# Mutating an antibody against a Streptomyces ANTAR protein

The target is an ANTAR domain-containing protein from Streptomyces longwoodensis: MCLDWHGPRDTSLAGSRPERTGEASGRAITSRTTVERAIGVLIAVHGVTPTAGLEVLRDAARHTGTTLHAVAEAVIGQASGRAVPEPVRRELDAAAQRHKPGNPPGRPA

The starting Fv, its residues labelled VH or VL and numbered sequentially along each chain: VH: EVQLVESGGGLVQPGGSLRLSCAASEIAFSTYLMRWVRQAPGKGLEWVSDINPYGFTTYADSVKGRFSISRDNSKNTMYLQMSDLRAEDTAVYYCARSARGPYSLMDVWGQGTTVTVSS VL: DIQMTQSPASLSASVGDRVTISCQASQDIYKELNWYQHKPGRAPKLLIFDASKLYTGVPSRFSGSGSGTHFTLTISSLQPEDIATYYCLQDFQFPRTFGGGTKVEIK

In silico complex, binder last:
């Protein structure tokens, strides 16, 4: 099922799926595969751990009032150059920062 | 004490239109995801539509193109504009709002308003 | 669409009995599942969220468990006020879908 966004601009999440770490033989397009691929993108782009990647998606879904699957689709689409609704992008970035390993706040350079 | 009150239900002919309203008693209305859920006679609950704090909307396939959800944050009110009504749209319609943090939780519900679509 | 299959469709039990209700998802939904209690003529009421977390003010006799595709709601000691229909709701993927409901009665 495609994500339907009815904000000021209709945004489609159609795009190519990035290659995912550790998925050797799975070729089925499933909602679990979508979440796993999105976690891979978050690891590559934000440097989060695999466990933190799932929590980033859940956190962003909660703050935008959407679903885990929809946020995962947005992450994959963004990696393929597709537009992502600005609130979703903003919450993804914020969630990724909250879940990065080893960066205590306020430490001077 | 948070309350949601639905109104606008009634009897309507097939092909007709109705607008449902959901009035909220709380100050921070603009921060919540709002939802319509319906229950047809003798049936279970069915999700109808969401509208989030940013104005993005989603719909069940059975109502897409016929129903339109909207909100007026200055009036603490959510609406469901229903068009091209069919007999299968006969139901009690409940509005609900999310918990403040995890928007997937519908922790406050209204008592419902009844829509009957009949000749 | 994700199909949510509840079982049983109805049950009768005595006050004090342990009651278990199942909800099966047609695909992996992680822990994105909520349980609602609905009494006719009343507003639905949230019981459990994220598969297993008890919502504030809900009696501790209610509990939820599961992840992936199989979920349960348990009432450890059924009370007369628990007469209702219980629904699971998946919140993993649009469209959001409810189970068919389980009607619980006291015999």
């Amino acid at each position: 099922m495609c994500l339907d966004w009815h904000g000021p601009r209709d945004t489609s999440l159609a795009g190519s799926r990035p290659e995912r770490t550790g998925e050797a033989s799975g070729r089925a397009i499933t909602s679990r595969t979508t979440v796993e691929r999105a976690i891979g993108v978050l690891i590559a782009v934000h440097g989060v751990t695999p466990t933190a990647g799932l929590e980033v998606l859940r956190d962003a879904a909660r703050h935008t009032g959407t679903t885990l699957h929809a946020v995962a689709e947005a992450v994959i689409g963004q990696a393929s150059g597709r537009a992502v609704p600005e609130p979703v992008r903003r919450e993804l970035d914020a969630a990724a920062q909250r879940h990065k390993p080893g960066n205590p706040p306020g430490r001077p350079a | 004490e948070v309350q949601l009150v639905e109104s606008g239900g009634g009897l309507v002919q097939p092909g007709g239109s109705l607008r449902l309203s959901c009035a909220a008693s709380e100050i921070a209305f603009s921060t919540y995801l709002m939802r319509w859920v319906r229950q047809a006679p003798g049936k279970g609950l069915e999700w109808v539509s969401d509208i989030n704090p940013y104005g993005f909307t989603t719909y069940a396939d059975s109502v897409k193109g016929r129903f339109s959800i909207s909100r007026d944050n200055s009036k603490n009110t959510m609406y469901l504009q229903m068009s091209d009504l069919r007999a299968e749209d006969t139901a009690v319609y409940y509005c609900a709002r999310s918990a403040r943090g995890p928007y997937s939780l519908m922790d406050v519900w209204g008592q419902g308003t009844t829509v009957t679509v009949s000749s | 669409d994700i199909q949510m299959t509840q079982s049983p469709a109805s049950l009768s039990a005595s006050v004090g009995d342990r009651v278990t209700i199942s909800c099966q998802a047609s695909q992996d939904i992680y822990k994105e599942l909520n349980w609602y209690q609905h009494k006719p003529g009343r507003a639905p009421k949230l019981l459990i969220f994220d598969a297993s977390k008890l919502y504030t003010g809900v009696p501790s006799r209610f509990s939820g468990s599961g992840s992936g595709t199989h979920f349960t709601l348990t009432i450890s000691s059924l009370q007369p006020e628990d007469i209702a229909t219980y629904y699971c709701l998946q919140d993993f993927q649009f469209p959001r879908t409810f189970g068919g409901g389980t009607k619980v009665e006291i015999k």

All structures and outcomes here come from computation, not experiment.

## VH Y54D with VL Y30R and D50T

VH Tyr54 touches the target's Pro87, VL Tyr30 lies against its Arg32, Val35, Leu54 and Leu68, and VL Asp50 forms salt bridges with its Arg58 and Arg62. Say we make these three mutations: a predicted gain, loss, or no real change in binding?

A large loss, with no reliable pose. Adding positive charge and removing an acid near target arginines probably hurts. The starting design remains our template.

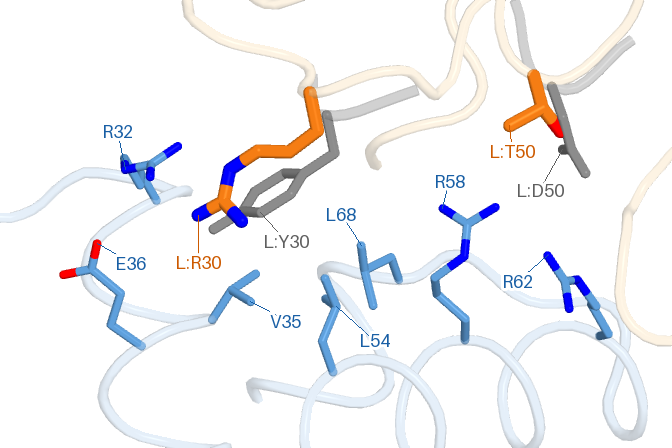
VL Y30R and D50T laid onto the earlier pose near target Arg32, Leu54, Arg58 and Arg62, with old side chains gray, new ones orange and target residues blue. Dashes in these pictures mark polar contacts in a single prediction; the description keeps to bonds found in a majority of the models.

## VH Y54I and F56L with VL E32R

VH Tyr54 and Phe56 share the target's Pro87, and the latter also reaches Trp5, Gly7 and Pro85. VL Glu32 pairs with target Arg58 and touches Leu68. Which is predicted to bind more tightly, variant or template?

The template, by far. The variant cannot be placed confidently, perhaps because arginine would now face arginine.

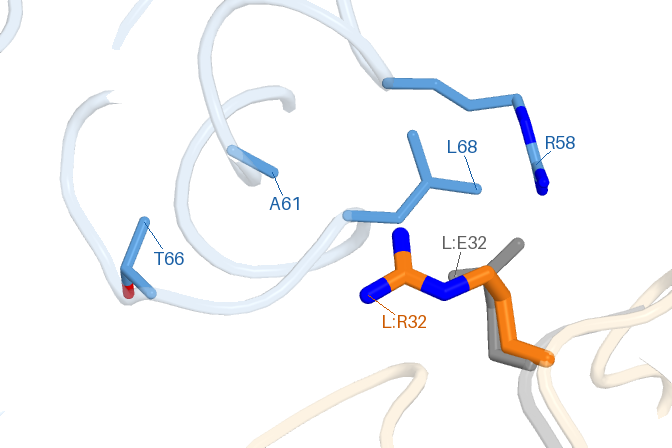
VL E32R laid onto the earlier pose near target Arg58 and Leu68.

## VH N52Y, F56Q and Y103T with VL E32Y

Besides VH Phe56 and VL Glu32, we replace VH Asn52, hydrogen-bonded to the target's Thr64 backbone, and VH Tyr103, which rests against its Arg62. How is the computed favourability of binding affected?

It falls steeply, leaving no dependable pose. With several contacts disturbed together, we cannot blame one mutation.

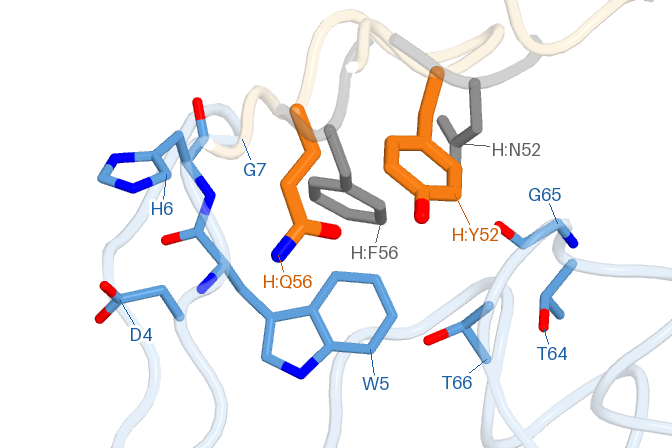
VH F56Q and N52Y laid onto the earlier pose near target Trp5, Gly7 and Thr64.

## VL R96W

VL Arg96 only grazes the target's Gly65, Thr66 and Thr67. Say we put tryptophan there: what does the model predict?

A large loss, and no trustworthy pose. Such light contact hardly explains this; perhaps a rigid ring cannot fit where flexible arginine does.

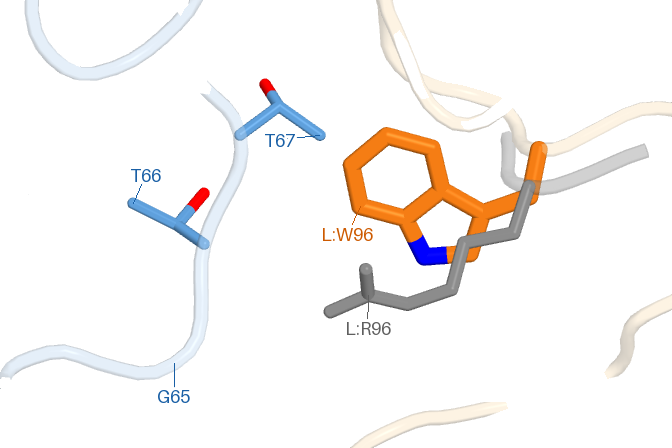
VL R96W beside target Gly65, Thr66 and Thr67.

## VH Y59T and Y103W with VL D28Y and P95F

VH Tyr103 touches target Arg62 and VL Asp28 touches target Arg32, while VH Tyr59 and VL Pro95 make no lasting contact. Is the variant or the template expected to bind better?

The template. VH Trp103 adds target His63 and VL Phe95 finds Gly7, but the pose moves and VL Phe94 leaves Thr67. The larger rings may gain their contacts at the expense of fit.

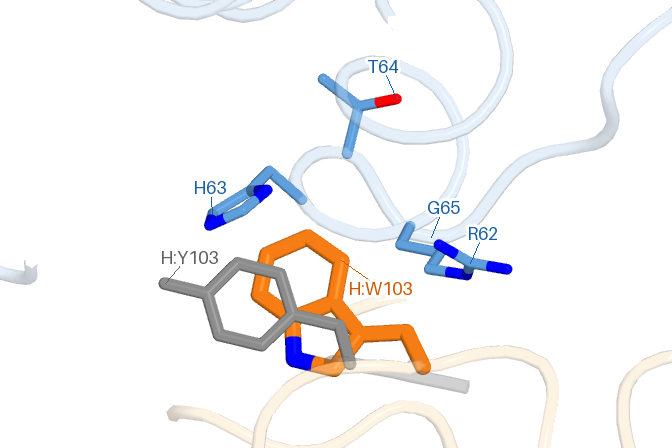
VH Y103W beside target Arg62 and His63.

## VH S104Q

VH Ser104 has no consistent contact with the target. What does glutamine do to the predicted favourability of binding?

It raises it, and this variant becomes the template. VH Gln104 hydrogen-bonds to the backbone of target Ala61 and Thr66 and lies against Gly65, although the pose shifts and VH Phe56 loses Trp5. The longer amide side chain apparently reaches backbone groups that serine cannot.

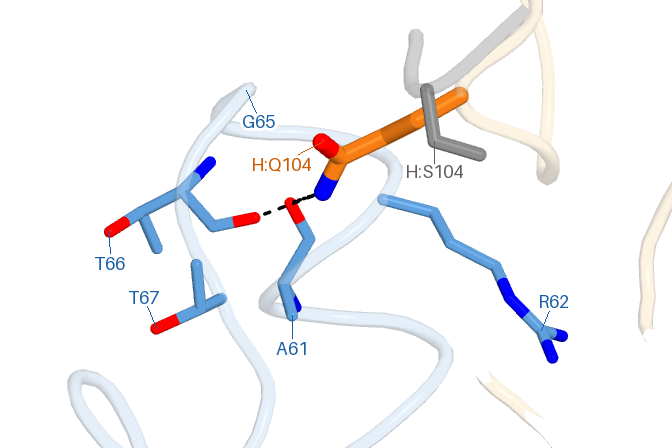
VH S104Q beside target Ala61, Gly65 and Thr66.

## VH F56L and Q104F with VL R96P

VH Phe56 now touches target Pro85, VH Gln104 holds its backbone bonds, and VL Arg96 bonds to the target's Gly65 backbone. If we replace all three, should we expect gain, loss or little change?

A large predicted loss. None of the replacements keeps steady contact, and in the shifted pose VH Asn52 and VL Phe94 lose their partners too. Neither phenylalanine nor proline offers a side-chain hydrogen bond, a likely part of the cost.

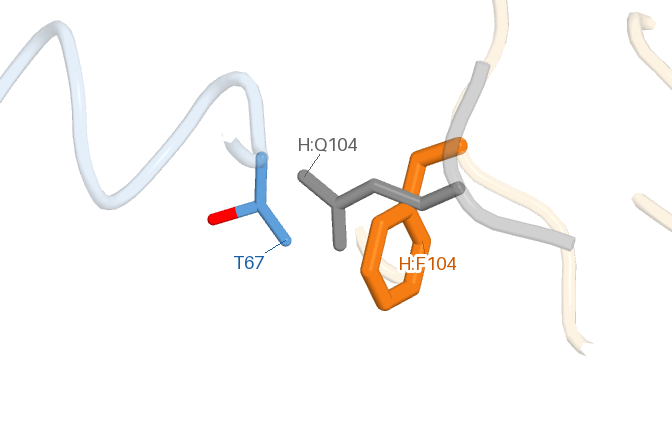
VH Q104F near target Thr67, with the old binder laid onto the new pose.

## VH L33V

VH Leu33 sits against target Gly65. Which is modelled to bind more tightly, leucine or valine?

They look equivalent, so leucine stays. Valine keeps the contact, suggesting that the shorter nonpolar side chain suffices.

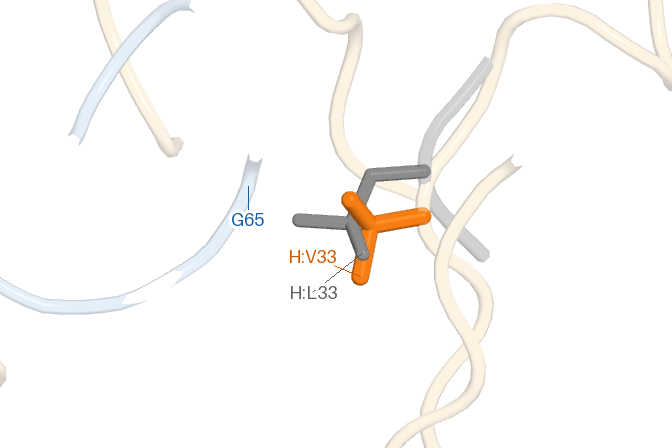
VH L33V beside target Gly65.

## VH Y103H

VH Tyr103 leans on target Arg62. How does histidine affect the computed favourability of binding?

Hardly at all, and the template stands. Histidine only brushes Arg62, while VH Arg100 gains a bond to the target's His63 backbone, possibly compensating.

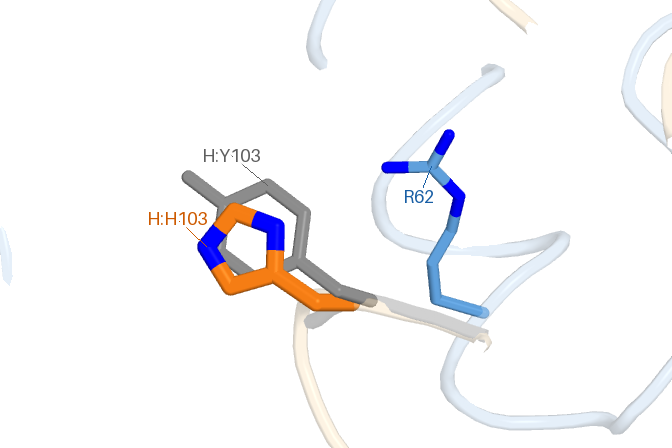
VH Y103H near target Arg62, with the old binder laid onto the new pose.

## VH P102W with VL E32D and F94R

The VH Pro102 backbone bonds to target Arg62, VL Glu32 meets Arg58 and Leu68, and VL Phe94 covers Thr67. Say we mutate all three: predicted gain, loss or neither?

A large loss. VL Asp32 keeps the salt bridge but misses target Leu68, VH Trp102 merely rests against Arg62, and VL Arg94 bonds to His6 and Thr66. The pose shifts and VH Asn52 releases Thr64, so the new bonds seemingly cannot repay the disruption.

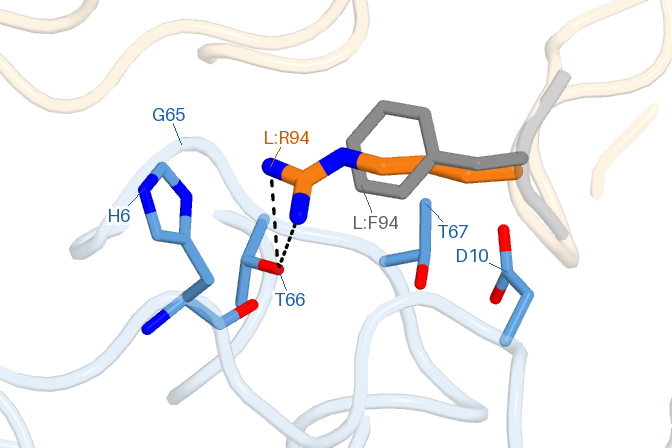
VL F94R near target His6, Thr66 and Thr67, with the old binder laid onto the new pose.

## VL Y30I, K31R, F92V and R96Y

VL Tyr30 and Phe92 share the target's Val35 and Leu68; the latter also touches Ser31 and His69 and makes backbone bonds to Thr67 and His69. VL Lys31 skims target Arg58, and VL Arg96 bonds to Gly65. Which is predicted to hold tighter, variant or template?

The template. VL Ile30 and Val92 both miss target Leu68, and VL Tyr96 trades the hydrogen bond for contact with Thr67. The smaller side chains probably leave the hydrophobic patch underfilled.

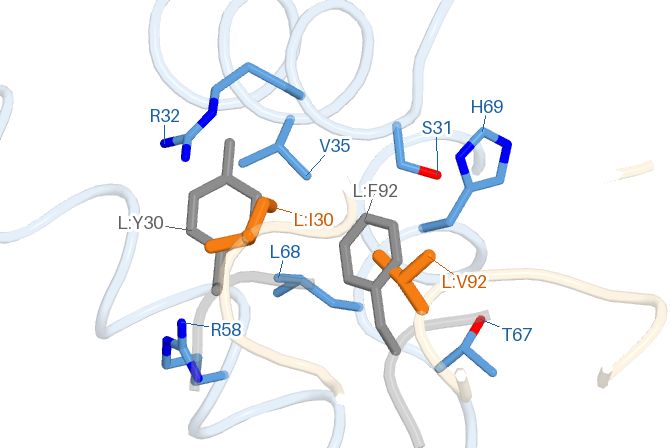
VL F92V and Y30I beside target Val35, Leu68 and His69.

## VH F56I with VL D50E and F92W

VH Phe56 touches target Pro85, VL Asp50 bridges Arg58 and Arg62, and VL Phe92 spans Val35, Leu68 and His69. What happens to the modelled favourability of binding?

It drops. VL Glu50 keeps both bridges but approaches the like-charged target Glu55, VL Trp92 loses the backbone bond to His69, and VH Ile56 moves to Trp5 and His6. The shifted pose also breaks both VH Gln104 bonds, plausibly adding to the cost.

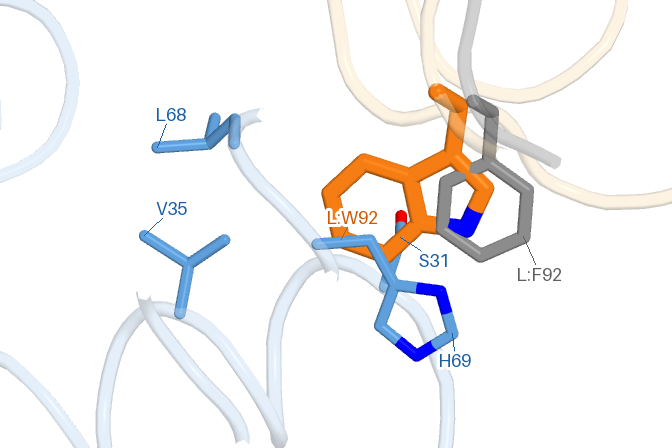
VL F92W near target Val35, Leu68 and His69, with the old binder laid onto the new pose.

## VH P102G and Y103H with VL Q93S

VH Pro102 and Tyr103 engage target Arg62, and VL Gln93 touches His69. Say we shrink all three: does predicted binding change?

Not really, so we keep the template. VL Ser93 retains His69, and VH His103 gains a bond to the target's Thr66 backbone, perhaps offsetting lost bonds to Arg62 and Ala61.

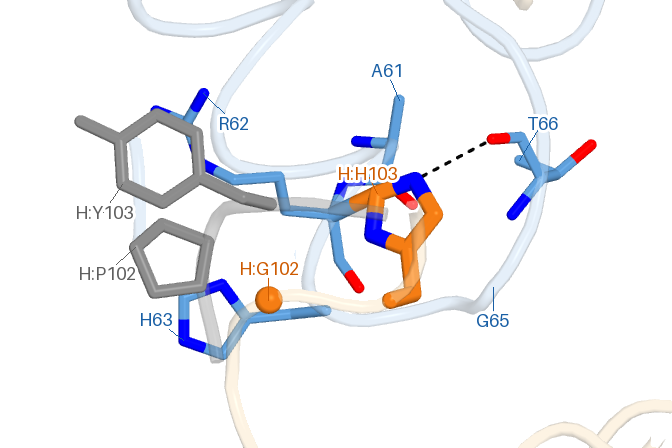
VH Y103H and P102G near target Arg62 and Thr66, with the old binder laid onto the new pose.

## VH R100L with VL Y30F and F94W

VH Arg100 has no stable partner, VL Tyr30 covers target Val35, Leu54 and Leu68, and VL Phe94 touches Thr67. Does the prediction favour variant or template?

The variant, which becomes our template. In a shifted pose, VH Leu100 meets target His63 and Thr64, VL Phe30 adds Arg32, and VL Trp94 spreads across Thr66, Thr67 and Ala70. Broader nonpolar contact probably helps, though no mutation can take sole credit.

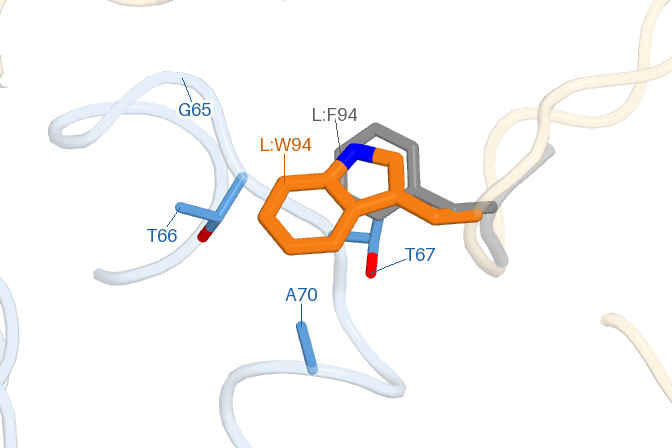
VL F94W beside target Thr66, Thr67 and Ala70.

## VH P102F with VL Q27T, F92Y and R96P

VH Pro102 bonds to target Arg62, VL Gln27 grazes Ser31, VL Phe92 covers Val35 and Leu68, and VL Arg96 now bonds to the Thr66 backbone. How does computed favourability respond?

It plunges, and no convincing pose emerges. The cause is uncertain, but every variant replacing VL Arg96 has fared worse.

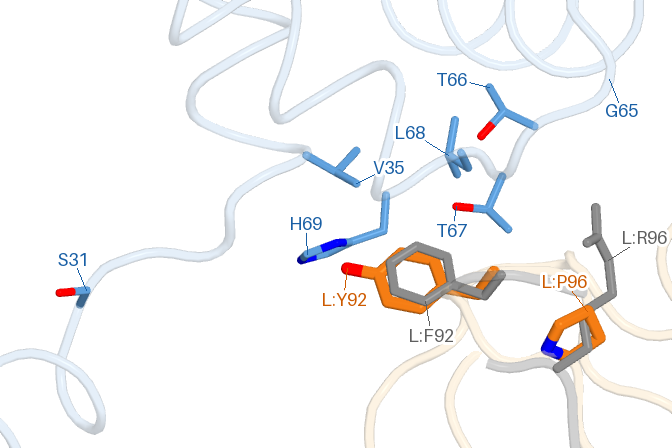
VL F92Y and R96P beside target Val35, Thr66 and Leu68.

## VH T31K, T58N, A99P and P102E

Of these residues, only VH Pro102 steadily engages the target, through its backbone bond to Arg62. Say we change all four: predicted gain, loss or neither?

A gain, giving a new template. VH Glu102 keeps that bond, VH Asn58 brushes target His6, and VH Lys31 and Pro99 make no lasting contact. Elsewhere VH Gly101 bonds to Arg62, VH Phe56 regains Pro87 and VL Gln27 bonds to Ser31. The benefit may be indirect, through loop shape.

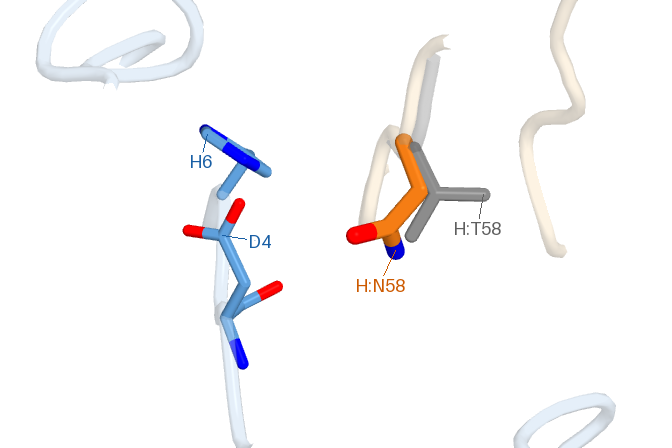
VH T58N near target Asp4 and His6, with the old binder laid onto the new pose.

## VH L33T with VL F30H and Q93N

VH Leu33 touches target Gly65, VL Phe30 covers Arg32, Val35, Leu54 and Leu68, and VL Gln93 meets His69. Which is expected to bind more tightly, variant or template?

The template. VL Asn93 keeps His69, but VH Thr33 scarcely reaches Gly65, and VL His30 loses Arg32 and Leu54. The more polar replacements probably suit these surfaces less well.

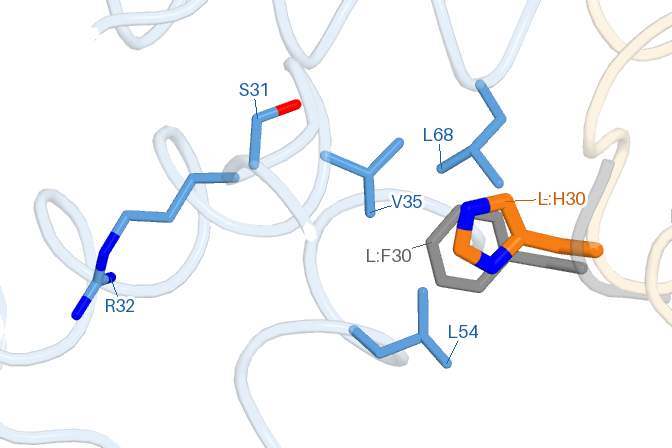
VL F30H beside target Arg32, Val35, Leu54 and Leu68.

## VH L100Y

VH Leu100 nestles against target His63 and Thr64. How does tyrosine affect the predicted favourability of binding?

It lowers it. Tyrosine keeps His63 and bonds to target Glu91, but the pose shifts, and VH Gly101 and Gln104 lose their bonds to the target backbone. The larger ring likely displaces the loop.

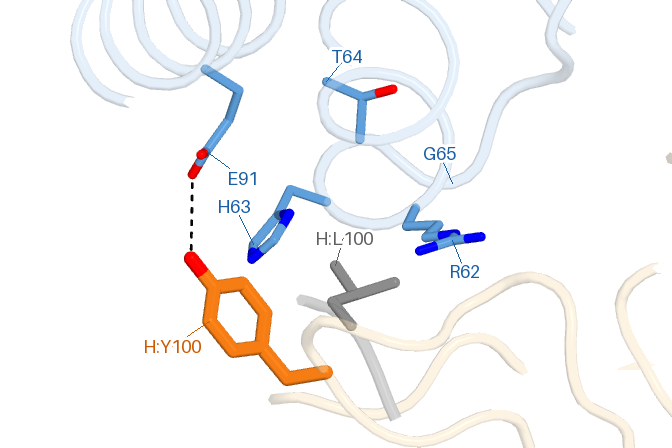
VH L100Y beside target His63, Thr64 and Glu91.

## What this target wants

The best design carries VH T31K, T58N, A99P, R100L, P102E and S104Q with VL Y30F and F94W, and is predicted to bind far better than the start: VH: EVQLVESGGGLVQPGGSLRLSCAASEIAFSKYLMRWVRQAPGKGLEWVSDINPYGFTNYADSVKGRFSISRDNSKNTMYLQMSDLRAEDTAVYYCARSPLGEYQLMDVWGQGTTVTVSS VL: DIQMTQSPASLSASVGDRVTISCQASQDIFKELNWYQHKPGRAPKLLIFDASKLYTGVPSRFSGSGSGTHFTLTISSLQPEDIATYYCLQDFQWPRTFGGGTKVEIK

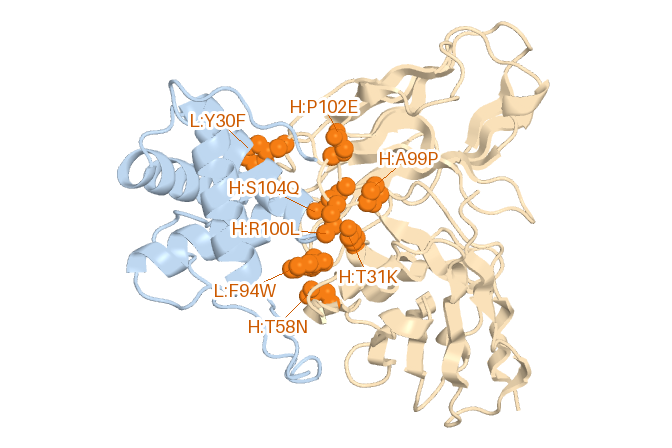
The final complex, target pale blue and binder pale orange, with side chains that differ from the start as orange spheres.

The predictions favour phenylalanines at VL 30 and 92 over the target's Val35 and Leu68, tryptophan at VL 94 across Thr66, Thr67 and Ala70, and VH Tyr54 and Phe56 by Pro87. They also favour acidic VL Glu32 and Asp50 facing target Arg58 and Arg62. These preferences come from combined mutations, so their individual weights are uncertain.

Single mutations speak more clearly. The predictions favour glutamine at VH 104, bonding to the target backbone at Ala61 and Thr66, leucine over tyrosine at VH 100, and keeping VL Arg96. VH 33 tolerates valine, and VH 103 histidine.

They argue against positive charge facing the target's arginines, smaller or more polar residues on its hydrophobic patch, and bulk that buys a new contact by breaking existing backbone hydrogen bonds.